# Residue replacements in a minibinder against a WXG100 family protein

The target is a WXG100 family type VII secretion target.

Target sequence: MAMLGADVEALRNLGTRLTNGSTEIQNQKNQLSRALDGVEWRGNDADQFRNEWQSNHLPALERVARALEEAGKHASRNAQQQEDASRG

Starting binder sequence: NYVRELSDELREAKDAFDDLARRLSRFLDADDFDDDDDDDDDDDDNFRGLRTLLTLLNLFSNVIGNIRSNLETFGYADPFDDFFDRFFRDQ

This is the structural model for those sequences.
């Protein structure tokens, strides 16, 4: 009985932290994209970063944000299932 | 390992952002713009945009570090790594 509270709380805390991390990545990703689009920064360094951003970093951050959100939801569902099994 | 791949992608992005921030900071500090003792006018709008970008790069690097620390605490360490893999595989 006592083990349920500690394990469920740890699992819920993990879910919350992962979902918050996904939201922060999405917010920062959008802010950086807008700042990169709005700044008059030209030259080879700027072109290279814009290309790496579009080709590598943006897709990787989107995958990470989705993975964090799904992991957070999965942790929350698992915590609820453990609580339900303990009641039965 | 899914969590290790996530952490590695975050680390690579952090390294790229840190490298870009270093290069941008050098560009902003370069003597080519010769800003000694002068009142700053319209040209400072471009430098403000770049300074804003530099600030966002550093902030994002910190956000990435915090997320990696959370992953290491709960999903990346050896006892939780196996537990975390079961989460993703038992769907």
């Amino acid at each position: 009985m006592a083990m349920l509270g500690a394990d469920v709380e740890a699992l819920r805390n993990l879910g919350t932290r992962l979902t918050n991390g996904s939201t922060e990545i999405q917010n920062q990703k959008n802010q950086l994209s807008r700042a990169l689009d709005g700044v008059e920064w030209r030259g080879n360094d700027a072109d290279q970063f814009r290309n790496e951003w579009q080709s590598n970093h943006l897709p990787a951050l989107e995958r990470v944000a989705r993975a964090l959100e799904e992991a957070g939801k999965h942790a929350s569902r698992n915590a609820q299932q453990q609580e339900d099994a303990s009641r039965g | 390992n899914y969590v290790r791949e996530l952490s590695d992608e975050l680390r690579e992005a952090k390294d790229a952002f840190d490298d870009l921030a270093r290069r941008l900071s050098r560009f902003l500090d370069a003597d080519d713009f010769d800003d000694d003792d002068d009142d700053d006018d319209d040209d400072d709008d471009n430098f403000r945009g770049l300074r804003t970008l530099l600030t966002l790069l550093n902030l994002f690097s910190n956000v990435i570090g915090n997320i990696r620390s959370n992953l290491e605490t709960f999903g990346y360490a050896d006892p939780f790594d196996d537990f975390f893999d079961r989460f993703f595989r038992d769907q």

All structures, gains, losses and neutral effects described here are computational estimates, not measurements.

## E to Q at position 9

Binder E9, in helix 1, forms a salt bridge with target R63. Its replacement by Q is predicted to be neutral, so the starting design stays. Q9 rests against target V64 instead, suggesting that the charge pair is dispensable.

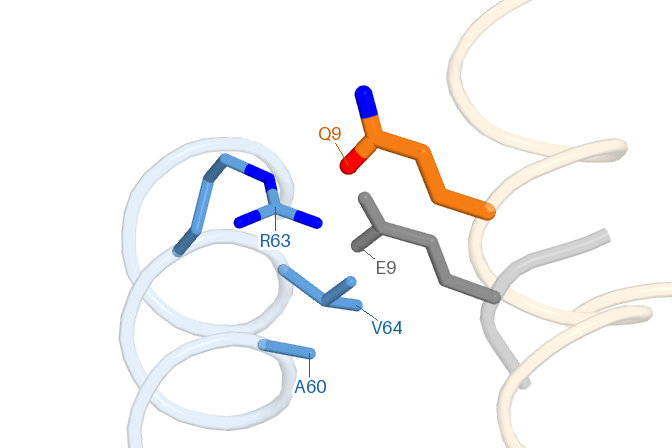
E to Q at position 9, with the old side chain gray, the new one orange and target A60, R63 and V64 blue. Only one of the repeated predictions is pictured each time, with dashes for its possible hydrogen bonds; a bond that most other predictions lack is treated as absent in the text.

## F to W at position 17 and F to N at position 87

Binder F17 lies against target W53, H57 and L61, while F87 in helix 3 grazes target L14. The pair of replacements is predicted to be deleterious and is dropped. No reliable pose emerges. Tryptophan may be too bulky here, but neither replacement is tested alone.

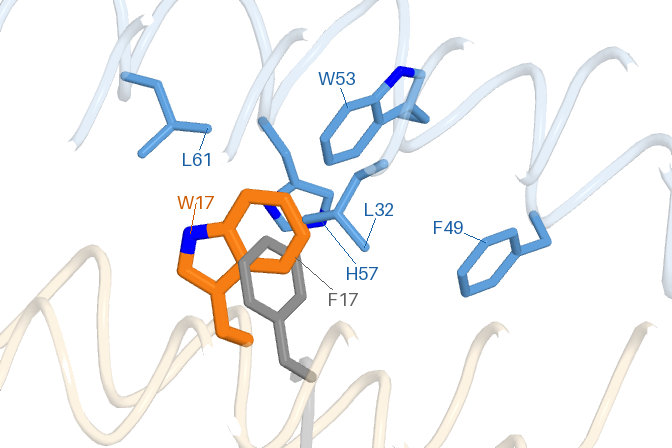
F to W at position 17, near target W53, H57 and L61.

## L to Q at position 24

Binder L24, in helix 1, only brushes target W41. With Q, predicted affinity is lower, and leucine stays. The binder's placement becomes uncertain, perhaps because a polar amide is poorly suited to the edge of an aromatic patch.

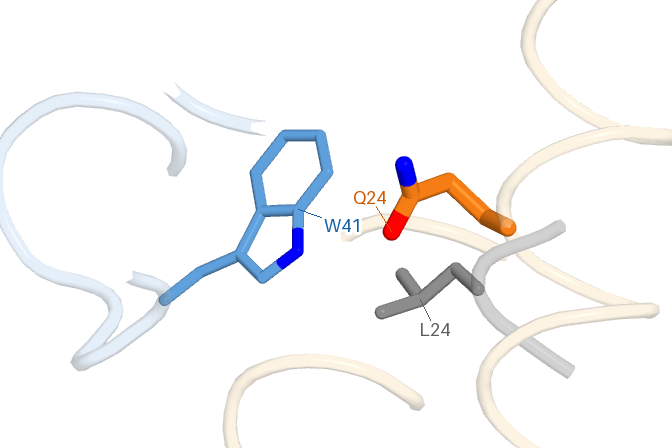
L to Q at position 24, beside target W41.

## L to V at position 71

In helix 2, binder L71 lightly touches target L18. Valine brings a predicted gain, making this the best design so far. V71 skims target L18 and L68. A shorter side chain may let the helices settle together, although such light contacts explain little.

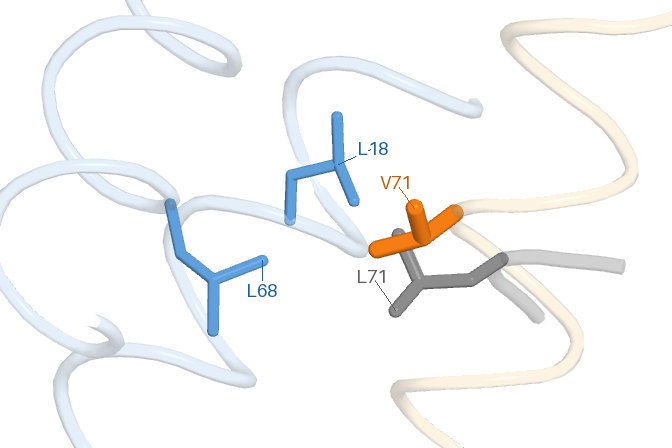
L to V at position 71, with target L18 and L68.

## F to Y at position 17, L to K at position 53 and F to L at position 84

Binder F17 meets target W53, H57 and L61, while binder L53 and F84 meet target W41 and A71, respectively. The design ranks far lower than the best so far and is discarded. Its pose is unreliable. Burying a hydroxyl or a charge could be costly, as could shrinking F84, but these effects cannot be separated.

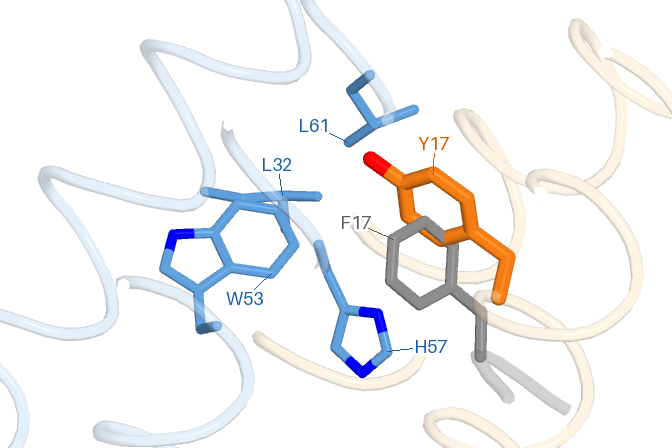
F to Y at position 17, among target L32, W53, H57 and L61.

## I to L at position 67 and F to L at position 83

Binder I67 sits against target G21, I25 and L68, and binder F83 just reaches target N78. Together the replacements are predicted to be harmful, and neither is kept. L67 loses target L68, and L83 has no stable contact. Helix 1 contacts also change, with E9 losing its salt bridge to target R63, so the cost may be spread across the interface.

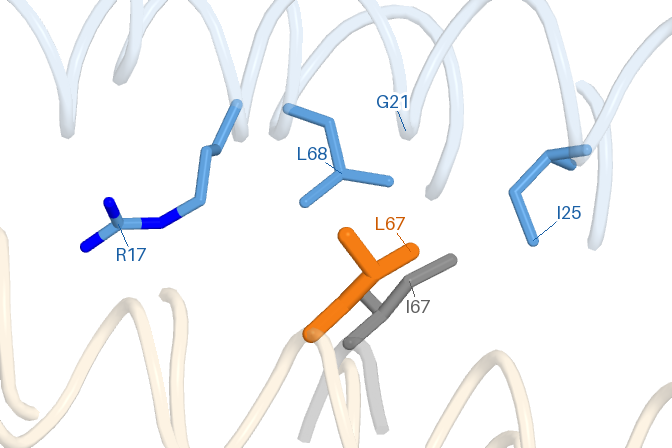
I to L at position 67, facing target G21, I25 and L68.

## L to I at position 10 and N to V at position 46

Binder L10 contacts target V64, and binder N46 grazes V39 and E40 in the target's loop. Predicted affinity is essentially unchanged, and the pair is not adopted. I10 retains target V64, while V46 leans on target E40 and W41. Binder L53 loses target W41, so gains and losses in packing may cancel.

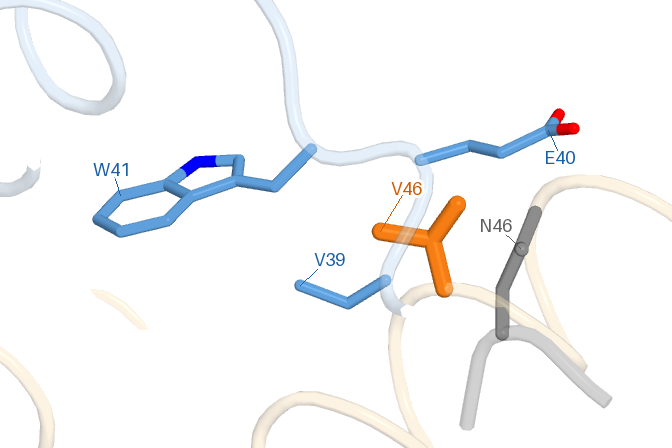
N to V at position 46, by target V39, E40 and W41.

## R to E at position 23 and F to H at position 74

Binder R23 forms a salt bridge with target D45, and binder F74 covers target L11, L14 and A75. A large predicted loss follows, and both replacements are rejected. No dependable pose is available. E23 could repel target D45, and histidine may be too polar for the leucine patch, but neither cause is isolated.

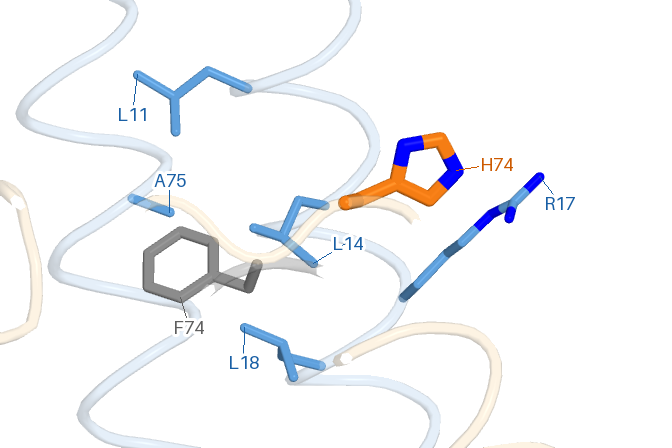
F to H at position 74, near target L11, L14, L18 and A75.

## L to A at position 50

Binder L50, in helix 2, rests on target V39 and W41. Truncation to alanine is predicted to be harmless, though it is not carried forward. A50 only brushes target V39, which suggests that this position's packing against the loop contributes little.

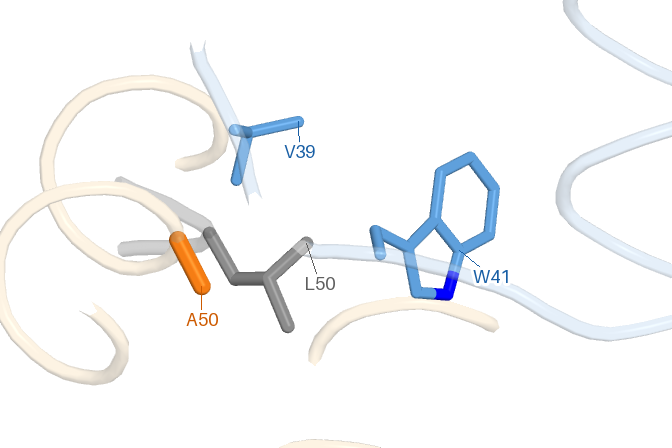
L to A at position 50, with target V39 and W41.

## V to T at position 63

Binder V63, in helix 2, lies against target E24. Threonine is predicted to be beneficial and joins V71 in the best design so far. T63 keeps that contact and also touches and hydrogen bonds to target Q28. Similar to valine in shape but bearing a hydroxyl, it probably suits this polar stretch better.

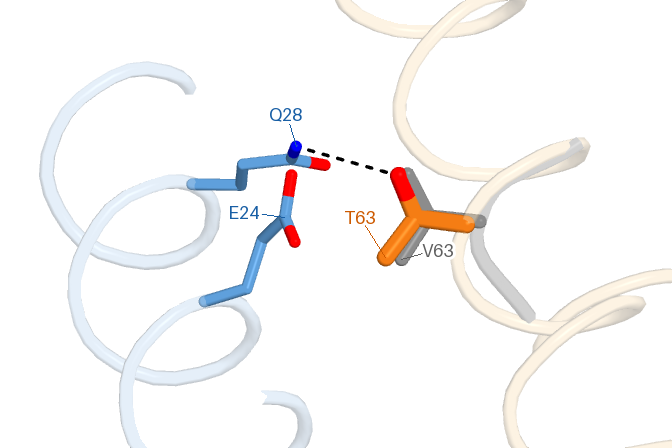
V to T at position 63, beside target E24 and Q28.

## N to F at position 70

Binder N70 contacts target L14 and R17 and hydrogen bonds to the arginine. The design with F ranks lower and is set aside. F70 touches the same residues without the hydrogen bond, and distant binder F17 loses target H57. In this setting, packing gained elsewhere apparently fails to compensate.

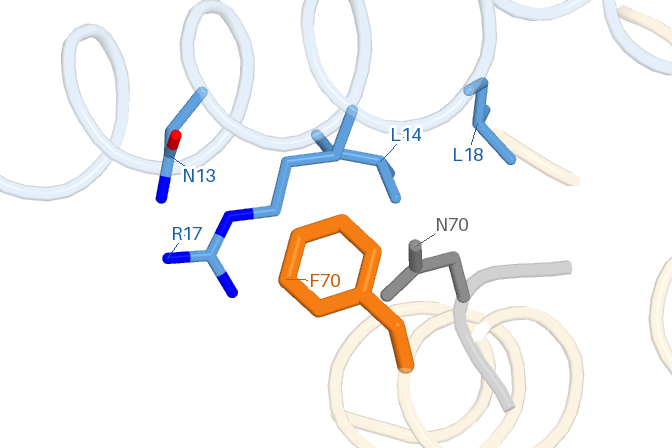
N to F at position 70, near target L14, R17 and L18.

## L to V at position 50 and L to I at position 53

Binder L50 touches target V39 and W41, and binder L53 touches target L32, L36 and W41. The design ranks about level with the best so far, so both leucines stay. V50 retains target W41, while I53 spreads over target L32, A35, L36 and V39. This region seems tolerant of different aliphatic shapes.

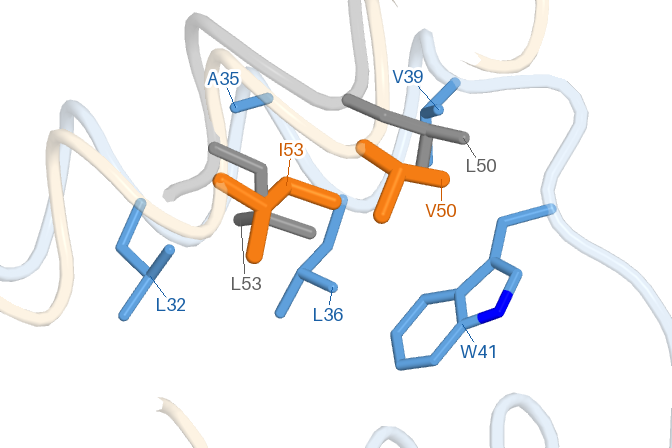
L to V at position 50 and L to I at position 53, with target L32, L36, V39 and W41.

## F to Y at position 74

Binder F74 now contacts target L14, L18, A71 and A75. Adding a hydroxyl is predicted to be neutral, and phenylalanine is retained. Y74 keeps only target L14, while binder F80 picks up target A75. An aromatic ring on that leucine may be sufficient.

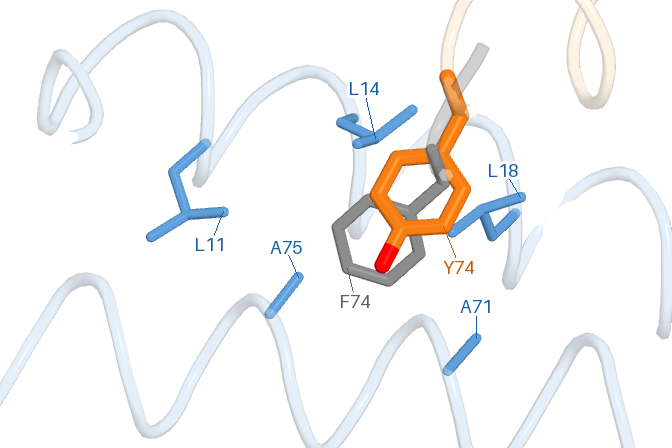
F to Y at position 74, among target L14, L18, A71 and A75.

## N to W at position 70

Binder N70 still lies against target L14 and R17, hydrogen bonded to the latter. Tryptophan is predicted to be deleterious and is not kept. W70 contacts only target R17, and the larger ring apparently does not make up for the lost bond and leucine contact.

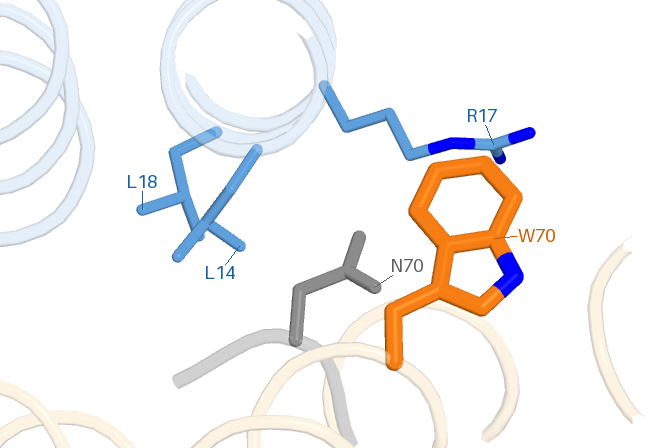
N to W at position 70, by target L14, R17 and L18.

## D to R at position 45, F to L at position 60 and N to F at position 70

Binder D45 has no stable target contact. Binder F60 lies among target I25, Q28, K29, L32 and L61, and binder N70 touches target L14 and hydrogen bonds to target R17. Predicted affinity is higher with the three replacements, and all are carried forward.

The pose shifts. R45 remains off the interface, L60 meets target L32 and L61 and makes a backbone hydrogen bond to target Q28, and F70 rests on target L14 and R17. Because F70 alone ranks lower, its effect appears to depend on context. The smaller L60 may allow a seating that accommodates the ring, but no single replacement can be credited.

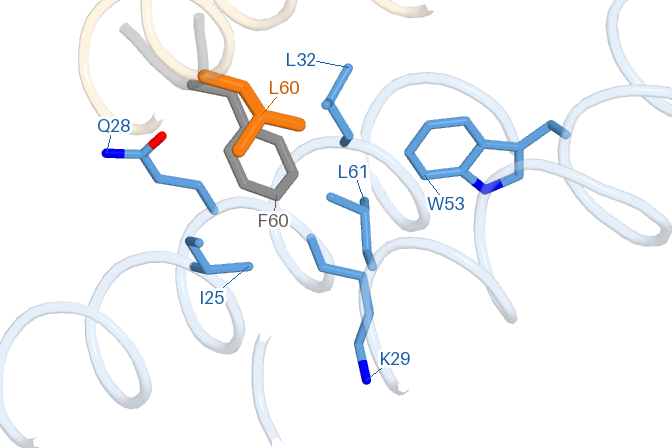
F to L at position 60, among target I25, Q28, L32 and L61.

## F to Q at position 87 and F to L at position 88

In helix 3, binder F87 grazes target Q82, and binder F88 makes no lasting contact. There is no clear predicted gain or loss, and both phenylalanines stay. Q87 lies on target N78 while L88 stays unengaged, suggesting that neither ring is essential in this design.

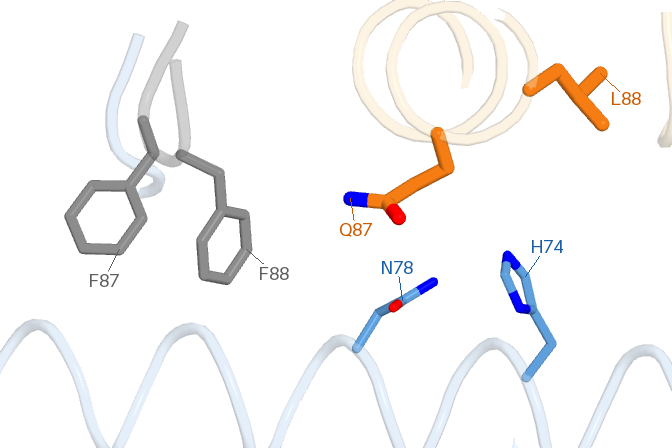
F to Q at position 87 and F to L at position 88, with the old binder overlaid on the new pose near target H74 and N78.

## I to L at position 67

Binder I67 still contacts target G21, I25 and L68. On its own, leucine is predicted to be harmless, but it is not adopted. L67 again loses target L68. The earlier loss may therefore reflect the accompanying replacement at position 83, or the different pose.

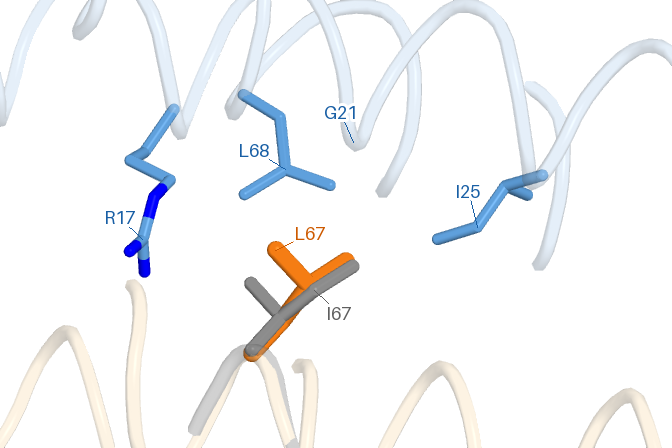
I to L at position 67, with target R17, G21, I25 and L68.

## L to Q at position 6, L to R at position 50 and F to T at position 74

Binder L6 meets target L68, binder L50 meets target V39 and W41, and binder F74 now only skims target L14. The combination is predicted to be harmful and is dropped. Q6 just reaches target A67, R50 lies on target W41, and T74 contacts target L14. Lost hydrophobic packing at position 6 is one plausible cause, though the other polar side chains may contribute.

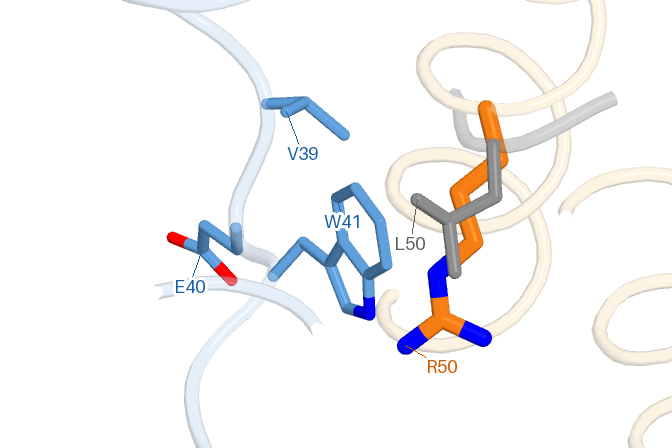
L to R at position 50, beside target V39, E40 and W41.

## L to F at position 20 and N to L at position 46

Binder L20 contacts target F49 and H57, and binder N46 hydrogen bonds to the backbone of target E40. The replacements are predicted to be helpful, and both are kept. F20 spans target F49, E52, W53 and H57, while L46 trades the hydrogen bond for packing on target W41. Fuller coverage of these aromatic residues probably helps, although each replacement's share is unknown.

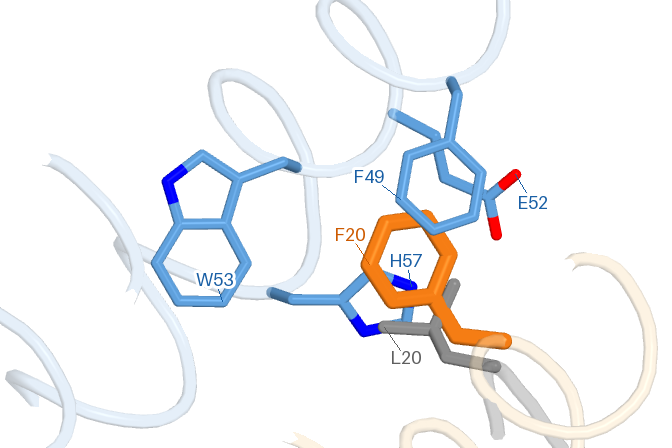
L to F at position 20, facing target F49, E52, W53 and H57.

## The best design and what the predictions favor

This last design is the best overall, ranking far higher than the start, with a confidently predicted interface. It carries L to F at position 20, D to R at 45, N to L at 46, F to L at 60, V to T at 63, N to F at 70 and L to V at 71.

Final binder sequence: NYVRELSDELREAKDAFDDFARRLSRFLDADDFDDDDDDDDDDDRLFRGLRTLLTLLNLLSNTIGNIRSFVETFGYADPFDDFFDRFFRDQ

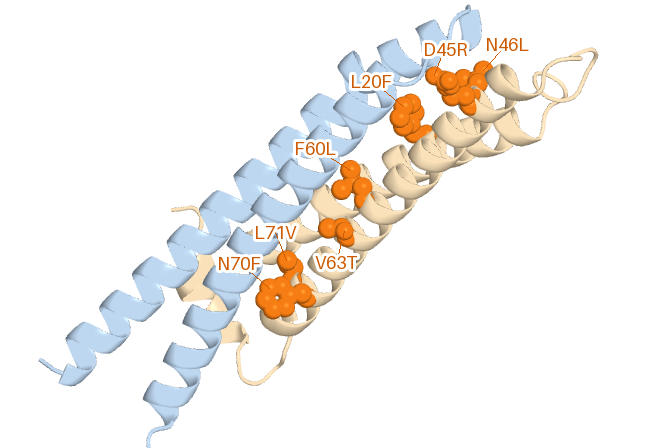
The final complex, with the target pale blue, the binder pale orange and side chains that differ from the start as orange spheres.

The predictions favor a long hydrophobic face built mainly from binder helices 1 and 2. In helix 1, aliphatic L6 and L10 cover the area around target V64 and L68, while aromatic F17 and F20 engage the patch formed by target F49, W53 and H57. In helix 2, leucines at 46, 50, 53, 56, 57 and 60 run from target W41 past L32, and I67 covers target G21 and I25. Binder rings at 70, 74 and 84 gather around target L14. The clearest individual gains come from a smaller valine at 71 and a threonine at 63 that hydrogen bonds to target Q28. Binder F20 with L46, and R45 with L60 and F70, are supported only as sets.

The binder's salt bridge at 9, its bulk at 50 and its rings at 87 and 88 appear optional. The predictions disfavor glutamine at 24 and a large aromatic introduced alone at 70. Less certainly, since the evidence comes from combined replacements, they also disfavor enlarging F17, placing an acid at 23, and putting strongly polar or charged side chains at 6, 53 or 74.